Engineer: The target is a putative pterin-4-alpha-carbinolamine dehydratase from Alphaproteobacteria: MTNNNSVKLKNIEIKKLVSHLNGWTLDQEYKAIIKSFVFKDFEEAFSWMISISSIAEEMNHHPEWKNVYNKVDVLLSTHDVLGLTKKDFLLAKLMDKEFEK

The starting design is an 86-residue minibinder: EAAAAAAAAAAAAAGGGGHVIFRNVDDRFLYFRVFFKSVESVKRQKRRLEKFLKRPGLSESRKKFFREFIKKVEEHIKELEEREAQ

What does the site look like?

Analyst: A target helix offers hydrophobic F42, F46, M49 and I50, several serines, and glutamates at both ends. Beside it runs a strand carrying W65, K66 and N67. All structures and outcomes here are computed, not measured.

Engineer: The first mutant has G16→M, F36→V, R44→H and R48→N. Binder F36 rests on target F42, E43 and F46, R44 forms a salt bridge with E43, and R48 grazes E44 and S47. G16 has no lasting contact.

Analyst: This is predicted to be very damaging, so the starting design remains the parent sequence, the best so far. No reliable pose emerges, though shrinking F36 and removing positive charge near the target's glutamates could both contribute.

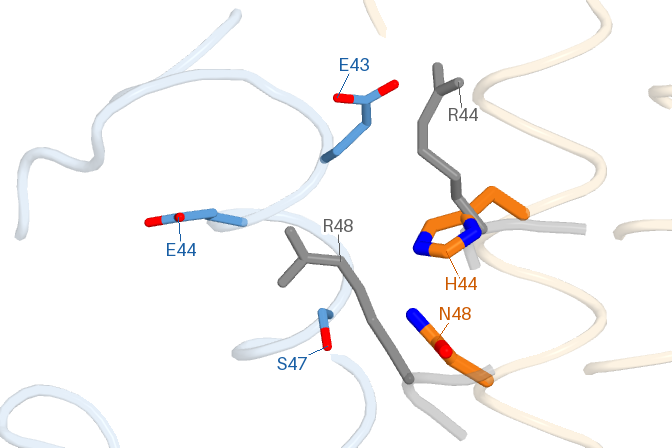
Binder edits R48→N and R44→H near target E43, E44 and S47, with old side chains gray, new ones orange and target residues blue. In every panel, a dashed line is a polar contact in that particular model; the text follows the consensus of the predictions, so the two can differ.

Engineer: What about F35→M alone, where the binder's second helix meets target F42?

Analyst: It is expected to enhance affinity and is carried forward. M35 still lies against F42, and its flexible chain may fit better in this setting.

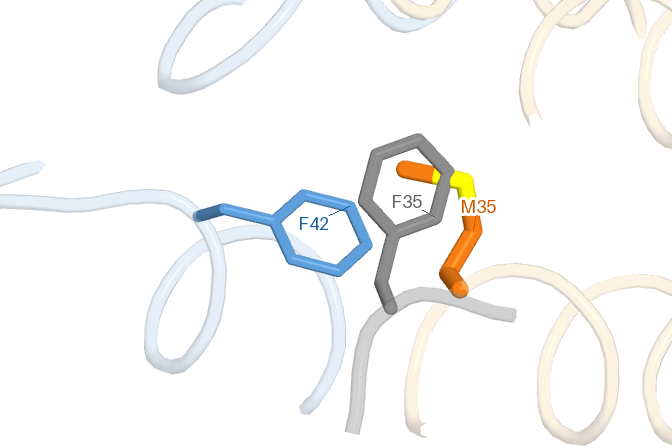
Binder edit F35→M beside target F42.

Engineer: Next are E1→S, R23→S, Q45→M and F52→L. Binder E1 has no steady partner, R23 brushes target H62, Q45 hydrogen-bonds to the E43 backbone, and F52 covers S47 and S51.

Analyst: The set is predicted to be helpful and becomes the parent sequence. Neither serine holds a contact, M45 lies on target E43 and F46, L52 keeps S51, and binder R48 gains a salt bridge to E43. Methionine reaching the aromatic patch is one plausible contributor.

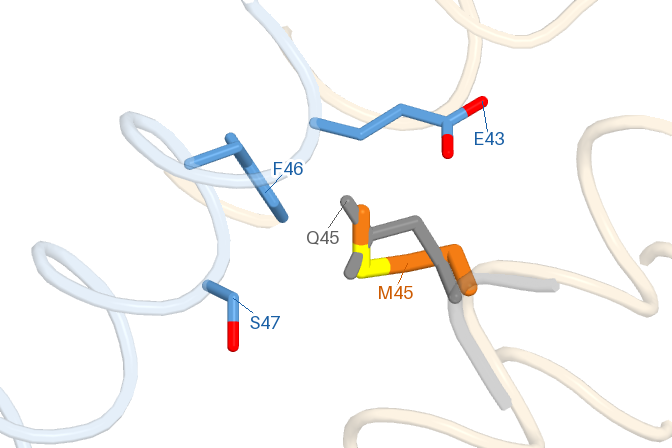
Binder edit Q45→M with target E43, F46 and S47.

Engineer: And R28→Y, R44→M, R48→Y and F66→L? Binder R28 meets target I50 and S53 and pairs with E57. R44 and R48 pair with E43, while F66 covers I50, S51 and S54.

Analyst: These are expected to reduce affinity sharply. Y28 keeps target I50 and Y48 meets E43 and S47, but M44 and L66 make only glancing contact. Lost salt bridges and thinner packing probably add up.

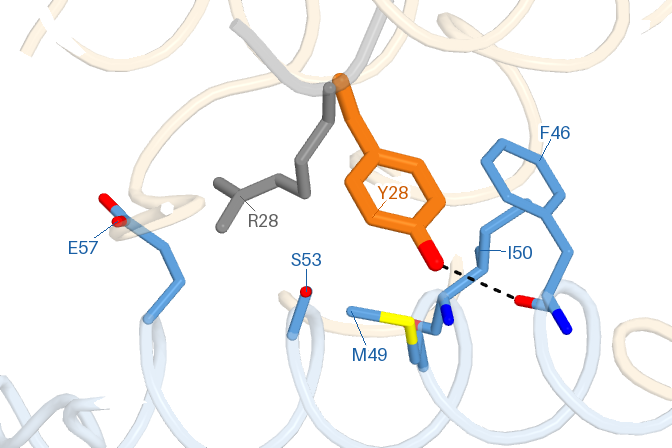
Binder edit R28→Y among target F46, M49, I50, S53 and E57.

Engineer: How about F32→L, L52→I and R55→T? Binder F32 sits on target F46 and L52 on S51. R55 forms a salt bridge with E98, though it also lies against the positive K101.

Analyst: The mutant is predicted to be harmful. L32 retains target F46, I52 only skims S47 and S51, and T55 disengages. Relieving the repulsion may not repay the lost bridge and packing.

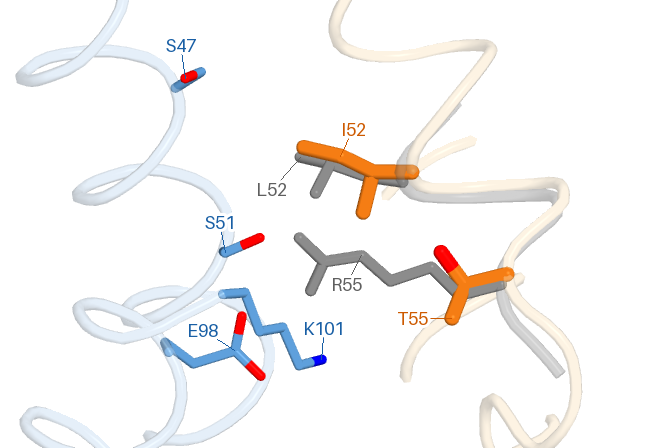
Binder edits R55→T and L52→I near target S47, S51, E98 and K101.

Engineer: Take I21→M, F32→V and R55→K. Binder I21 grazes target W65 and K66, while F32 and R55 have the contacts just described.

Analyst: That combination is predicted to be severely damaging. Without a dependable pose, contacts cannot explain it, though valine may be too short to cover target F46.

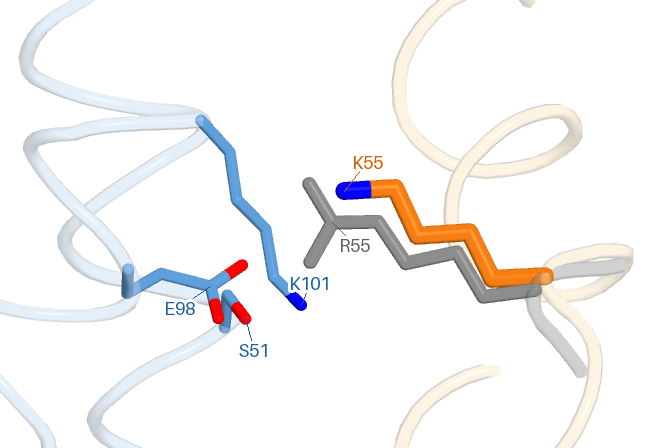
Binder edit R55→K with target S51, E98 and K101.

Engineer: What of V20→I, R28→L and R48→K? Binder V20 shares a backbone hydrogen bond with target N67, R28 engages I50, S53 and E57, and R48 pairs with E43.

Analyst: They are expected to enhance affinity greatly, giving a new parent sequence. L28 rests on target F46 and I50, and K48 pairs with E44. Although I20 only brushes the strand, binder H19 and I21 now bond backbone to backbone with target N67 and W65. I21 also reaches M49, as binder F22 leaves M49 and W65. Both the strand pairing and leucine's hydrophobic fit may help, but no edit can take sole credit.

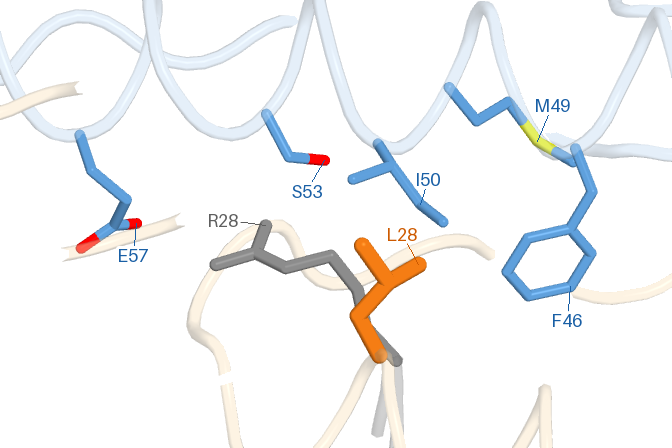
Binder edit R28→L among target F46, M49, I50, S53 and E57.

Engineer: What happens with K48→Q, at the lysine that pairs with target E44?

Analyst: It is predicted to be harmless but brings no clear gain, so K48 stays. Q48 merely grazes target S47, suggesting that this salt bridge is dispensable.

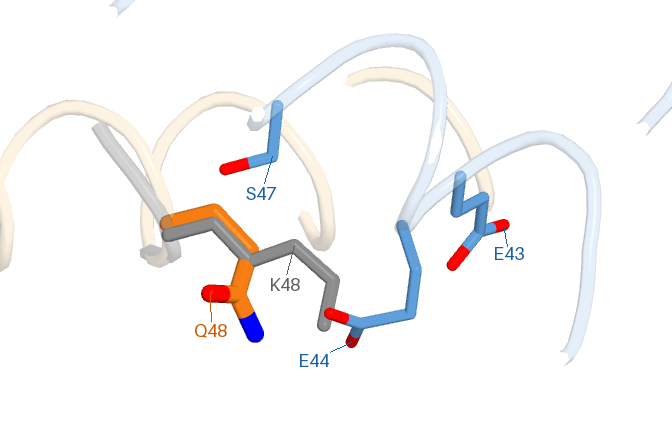
Binder edit K48→Q near target E43, E44 and S47.

Engineer: Consider A9→S, F32→W, F36→M and L49→M. Binder A9 has no steady contact, F32 meets target F46, F36 spans F42, E43 and F46, and L49 touches I50.

Analyst: Together they are predicted to be very harmful. W32 covers target F42 and F46, M36 loses F46, and M49 keeps I50. Binder H19 loses its bond to N67, though G16 gains one to target Y69. The bulkier tryptophan may shift how the binder sits.

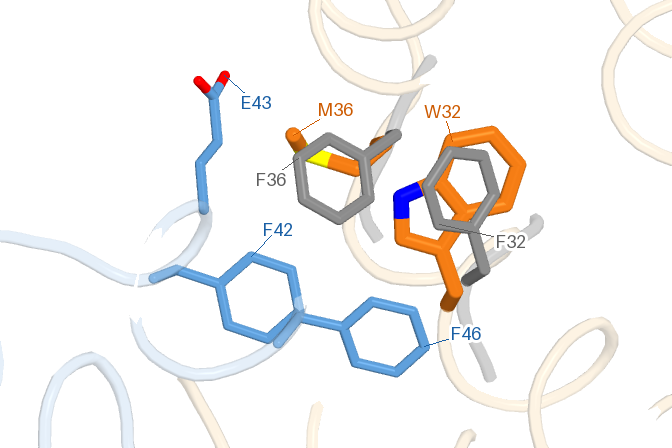
Binder edits F36→M and F32→W against target F42, E43 and F46.

Engineer: And I21→S, F65→Q and F69→I? Binder I21 nestles against target M49 and the strand, F65 lies across S53, S54 and E57, and F69 touches I50.

Analyst: This mutant is expected to reduce affinity substantially. Q65 hydrogen-bonds to target S54 and I69 keeps I50, but S21 hardly reaches W65 and binder H19 loses its strand bond. Serine is probably too small and polar to anchor the loop.

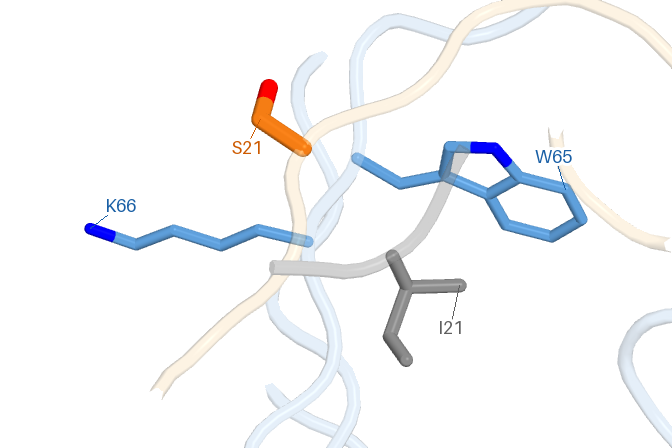
Binder edit I21→S near target W65 and K66, with the old binder overlaid on the new pose.

Engineer: Suppose I20→V, M35→F, M45→Q and L52→F restore those starting residues. Binder I20 skims target W65 and K66, M35 meets F42, M45 covers E43, F46 and S47, and L52 touches S51.

Analyst: The reversion is predicted to be highly damaging. F35 and F52 regain their original contacts, and Q45 makes only its bond to the target E43 backbone. V20 takes over the W65 backbone pairing from binder I21, which also leaves target M49. The slipped loop and lost packing at 45 are likely causes.

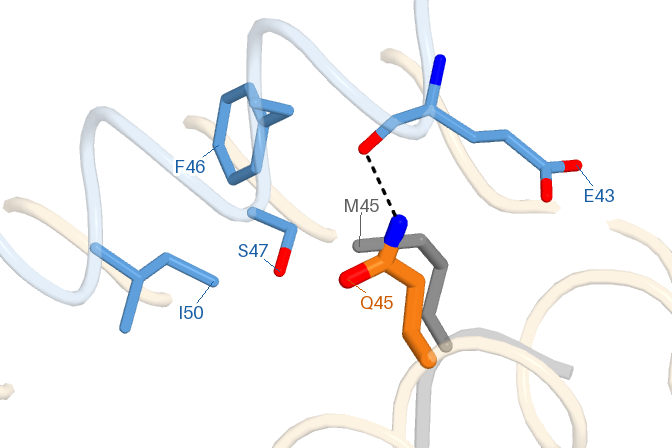
Binder edit M45→Q with target E43, F46, S47 and I50.

Engineer: What about M35→I, R44→K and F66→Y? Binder M35 touches target F42, R44 pairs with E43, and F66 covers I50, S51 and S54.

Analyst: They are expected to reduce affinity markedly. Those contacts all persist, and Y66 adds a hydrogen bond to target S54. Some others go, including binder R62's bond to S51, but the contacts do not explain so large an effect.

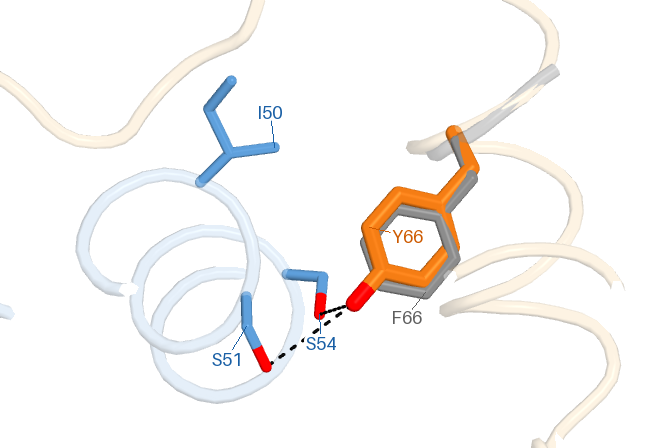
Binder edit F66→Y beside target I50, S51 and S54.

Engineer: And M45→Q by itself, where methionine lies on target E43, F46 and S47?

Analyst: That edit is predicted to be harmful. Q45 trades the packing for a hydrogen bond to the E43 backbone. With the edit isolated, the inference is firmer that a nonpolar side chain suits this spot.

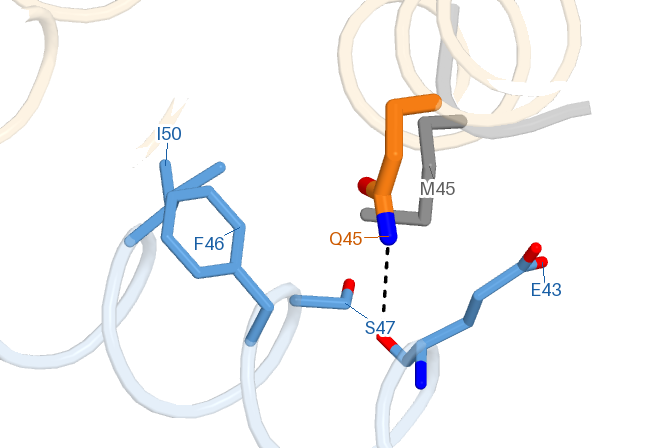
Binder edit M45→Q facing target E43, F46, S47 and I50.

Engineer: Next come I21→D, S23→R and K48→R. Binder I21 holds target M49 and the strand, S23 now touches S53 and hydrogen-bonds to E57, and K48 pairs with E44.

Analyst: The trio is predicted to be very damaging. R23 forms a salt bridge with target E57 and R48 rests on S47, but D21 detaches and binder H19 loses its bond to N67. A carboxylate probably sits poorly against target M49 and W65.

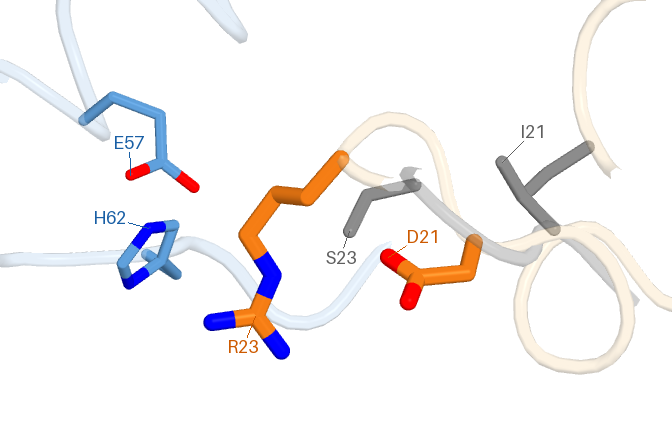
Binder edits I21→D and S23→R near target E57 and H62, with the old binder overlaid on the new pose.

Engineer: How do A2→S, H19→V, I21→V and M35→F fare? Binder A2 has no stable contact, H19 and I21 pair with the target strand, I21 also meets M49, and M35 touches F42.

Analyst: They are predicted to be tolerated, with little change, and the parent sequence stands. Both valines keep the backbone pairing, and V21 still contacts target M49 and W65, consistent with valine's liking for strands. F35 meets F42, so methionine's earlier advantage may be offset here or depend on context.

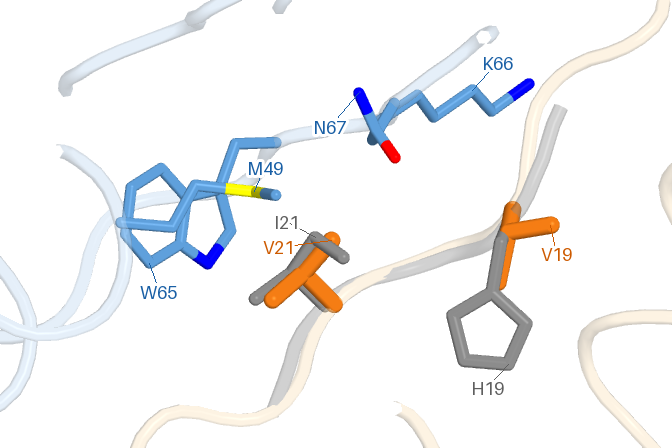
Binder edits I21→V and H19→V with target M49, W65, K66 and N67.

Engineer: Take F36→W, L52→Y and F65→H. Binder F36 covers target F42, E43 and F46, L52 touches S51, and F65 spans S53, S54 and E57.

Analyst: These are expected to reduce affinity steeply. W36 keeps its partners, Y52 adds target S47, and H65 hydrogen-bonds to S53 but leaves E57. Binder I21 loses M49 and its W65 backbone bonds as F22 moves in. The larger rings may disturb the loop indirectly.

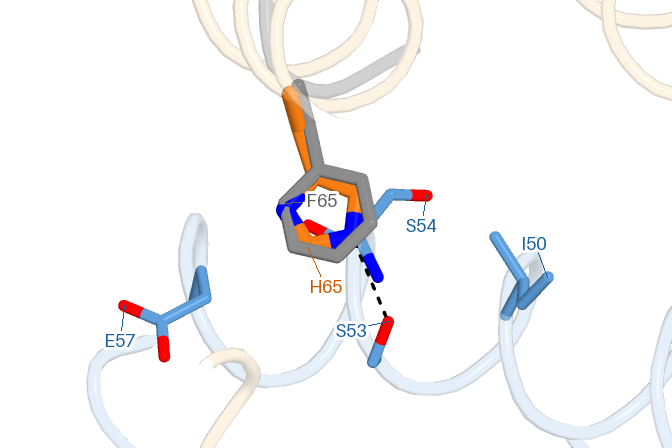
Binder edit F65→H near target I50, S53, S54 and E57.

Engineer: What of A2→E, S23→R and L52→F? Binder A2 has no steady partner, S23 engages target S53 and E57, and L52 meets S51.

Analyst: The mutant is predicted to be strongly harmful. E2 stays free, R23 only skims target E57 and H62, and F52 covers S47 and S51. Backbone pairing with W65 slips from binder I21 to I20, and H19 loses N67. Extra bulk at 23 or 52 could be responsible.

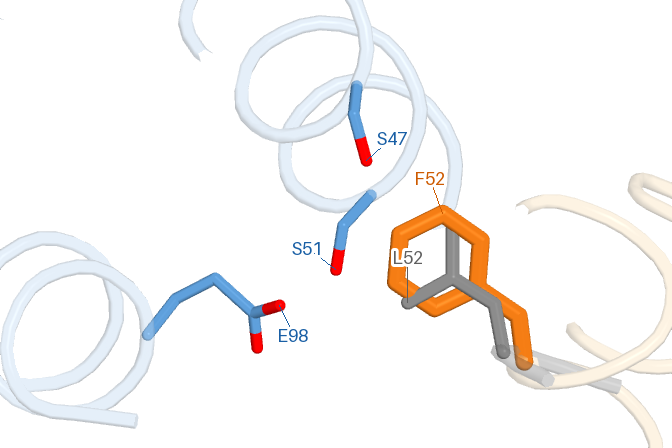
Binder edit L52→F with target S47, S51 and E98.

Engineer: And A2→S alone, at that same alanine with no steady target contact?

Analyst: It is predicted to be harmless, with no real benefit, and is not kept. Serine makes no lasting contact either, which probably explains the result.

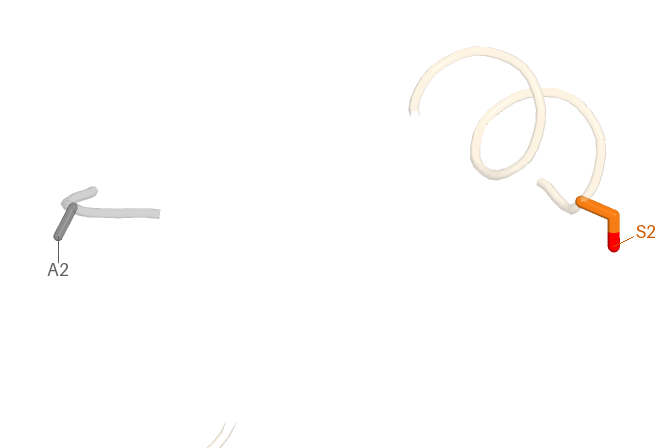
Binder edit A2→S, with the old binder overlaid on the new pose and no target residue near enough to draw.

Engineer: Which design is best overall?

Analyst: It carries E1→S, V20→I, R23→S, R28→L, F35→M, Q45→M, R48→K and F52→L. Together these are expected to enhance affinity greatly over the start, and the interface is modelled with confidence. Its sequence is: SAAAAAAAAAAAAAGGGGHIIFSNVDDLFLYFRVMFKSVESVKRMKRKLEKLLKRPGLSESRKKFFREFIKKVEEHIKELEEREAQ

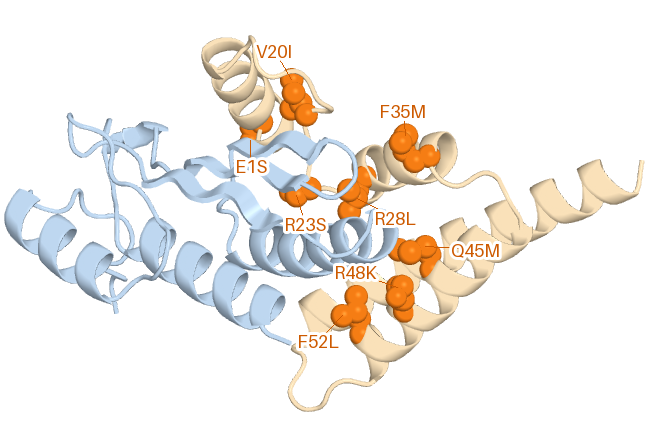
The final complex, with the target pale blue, the binder pale orange and side chains that differ from the start as orange spheres.

Engineer: So what does this target want from a binder?

Analyst: The predictions favor hydrophobic cover for target F42, F46 and I50, supplied by binder L28, Y31, F32, M35, F36, M45, L49, F66 and F69. Single edits support methionine at 45 and, less consistently across mutants, at 35.

They also favor a loop that pairs with the target strand through the backbones of binder residues 19 and 21. Position 21 suits isoleucine or valine against target M49 and W65, while 19 accepts histidine or valine. Around the edges, binder R44 and R55 pair with target E43 and E98, S23 bonds to E57, L52 meets S51, and R62 and F65 cover S54. The charge at binder 48 appears optional.

The predictions disfavor serine or aspartate at 21, glutamine at 45, arginine at 23, aromatics at 52, and replacing the phenylalanines at 32, 36, 65 and 66. Except for position 45, those cautions come from combined edits and are less certain individually.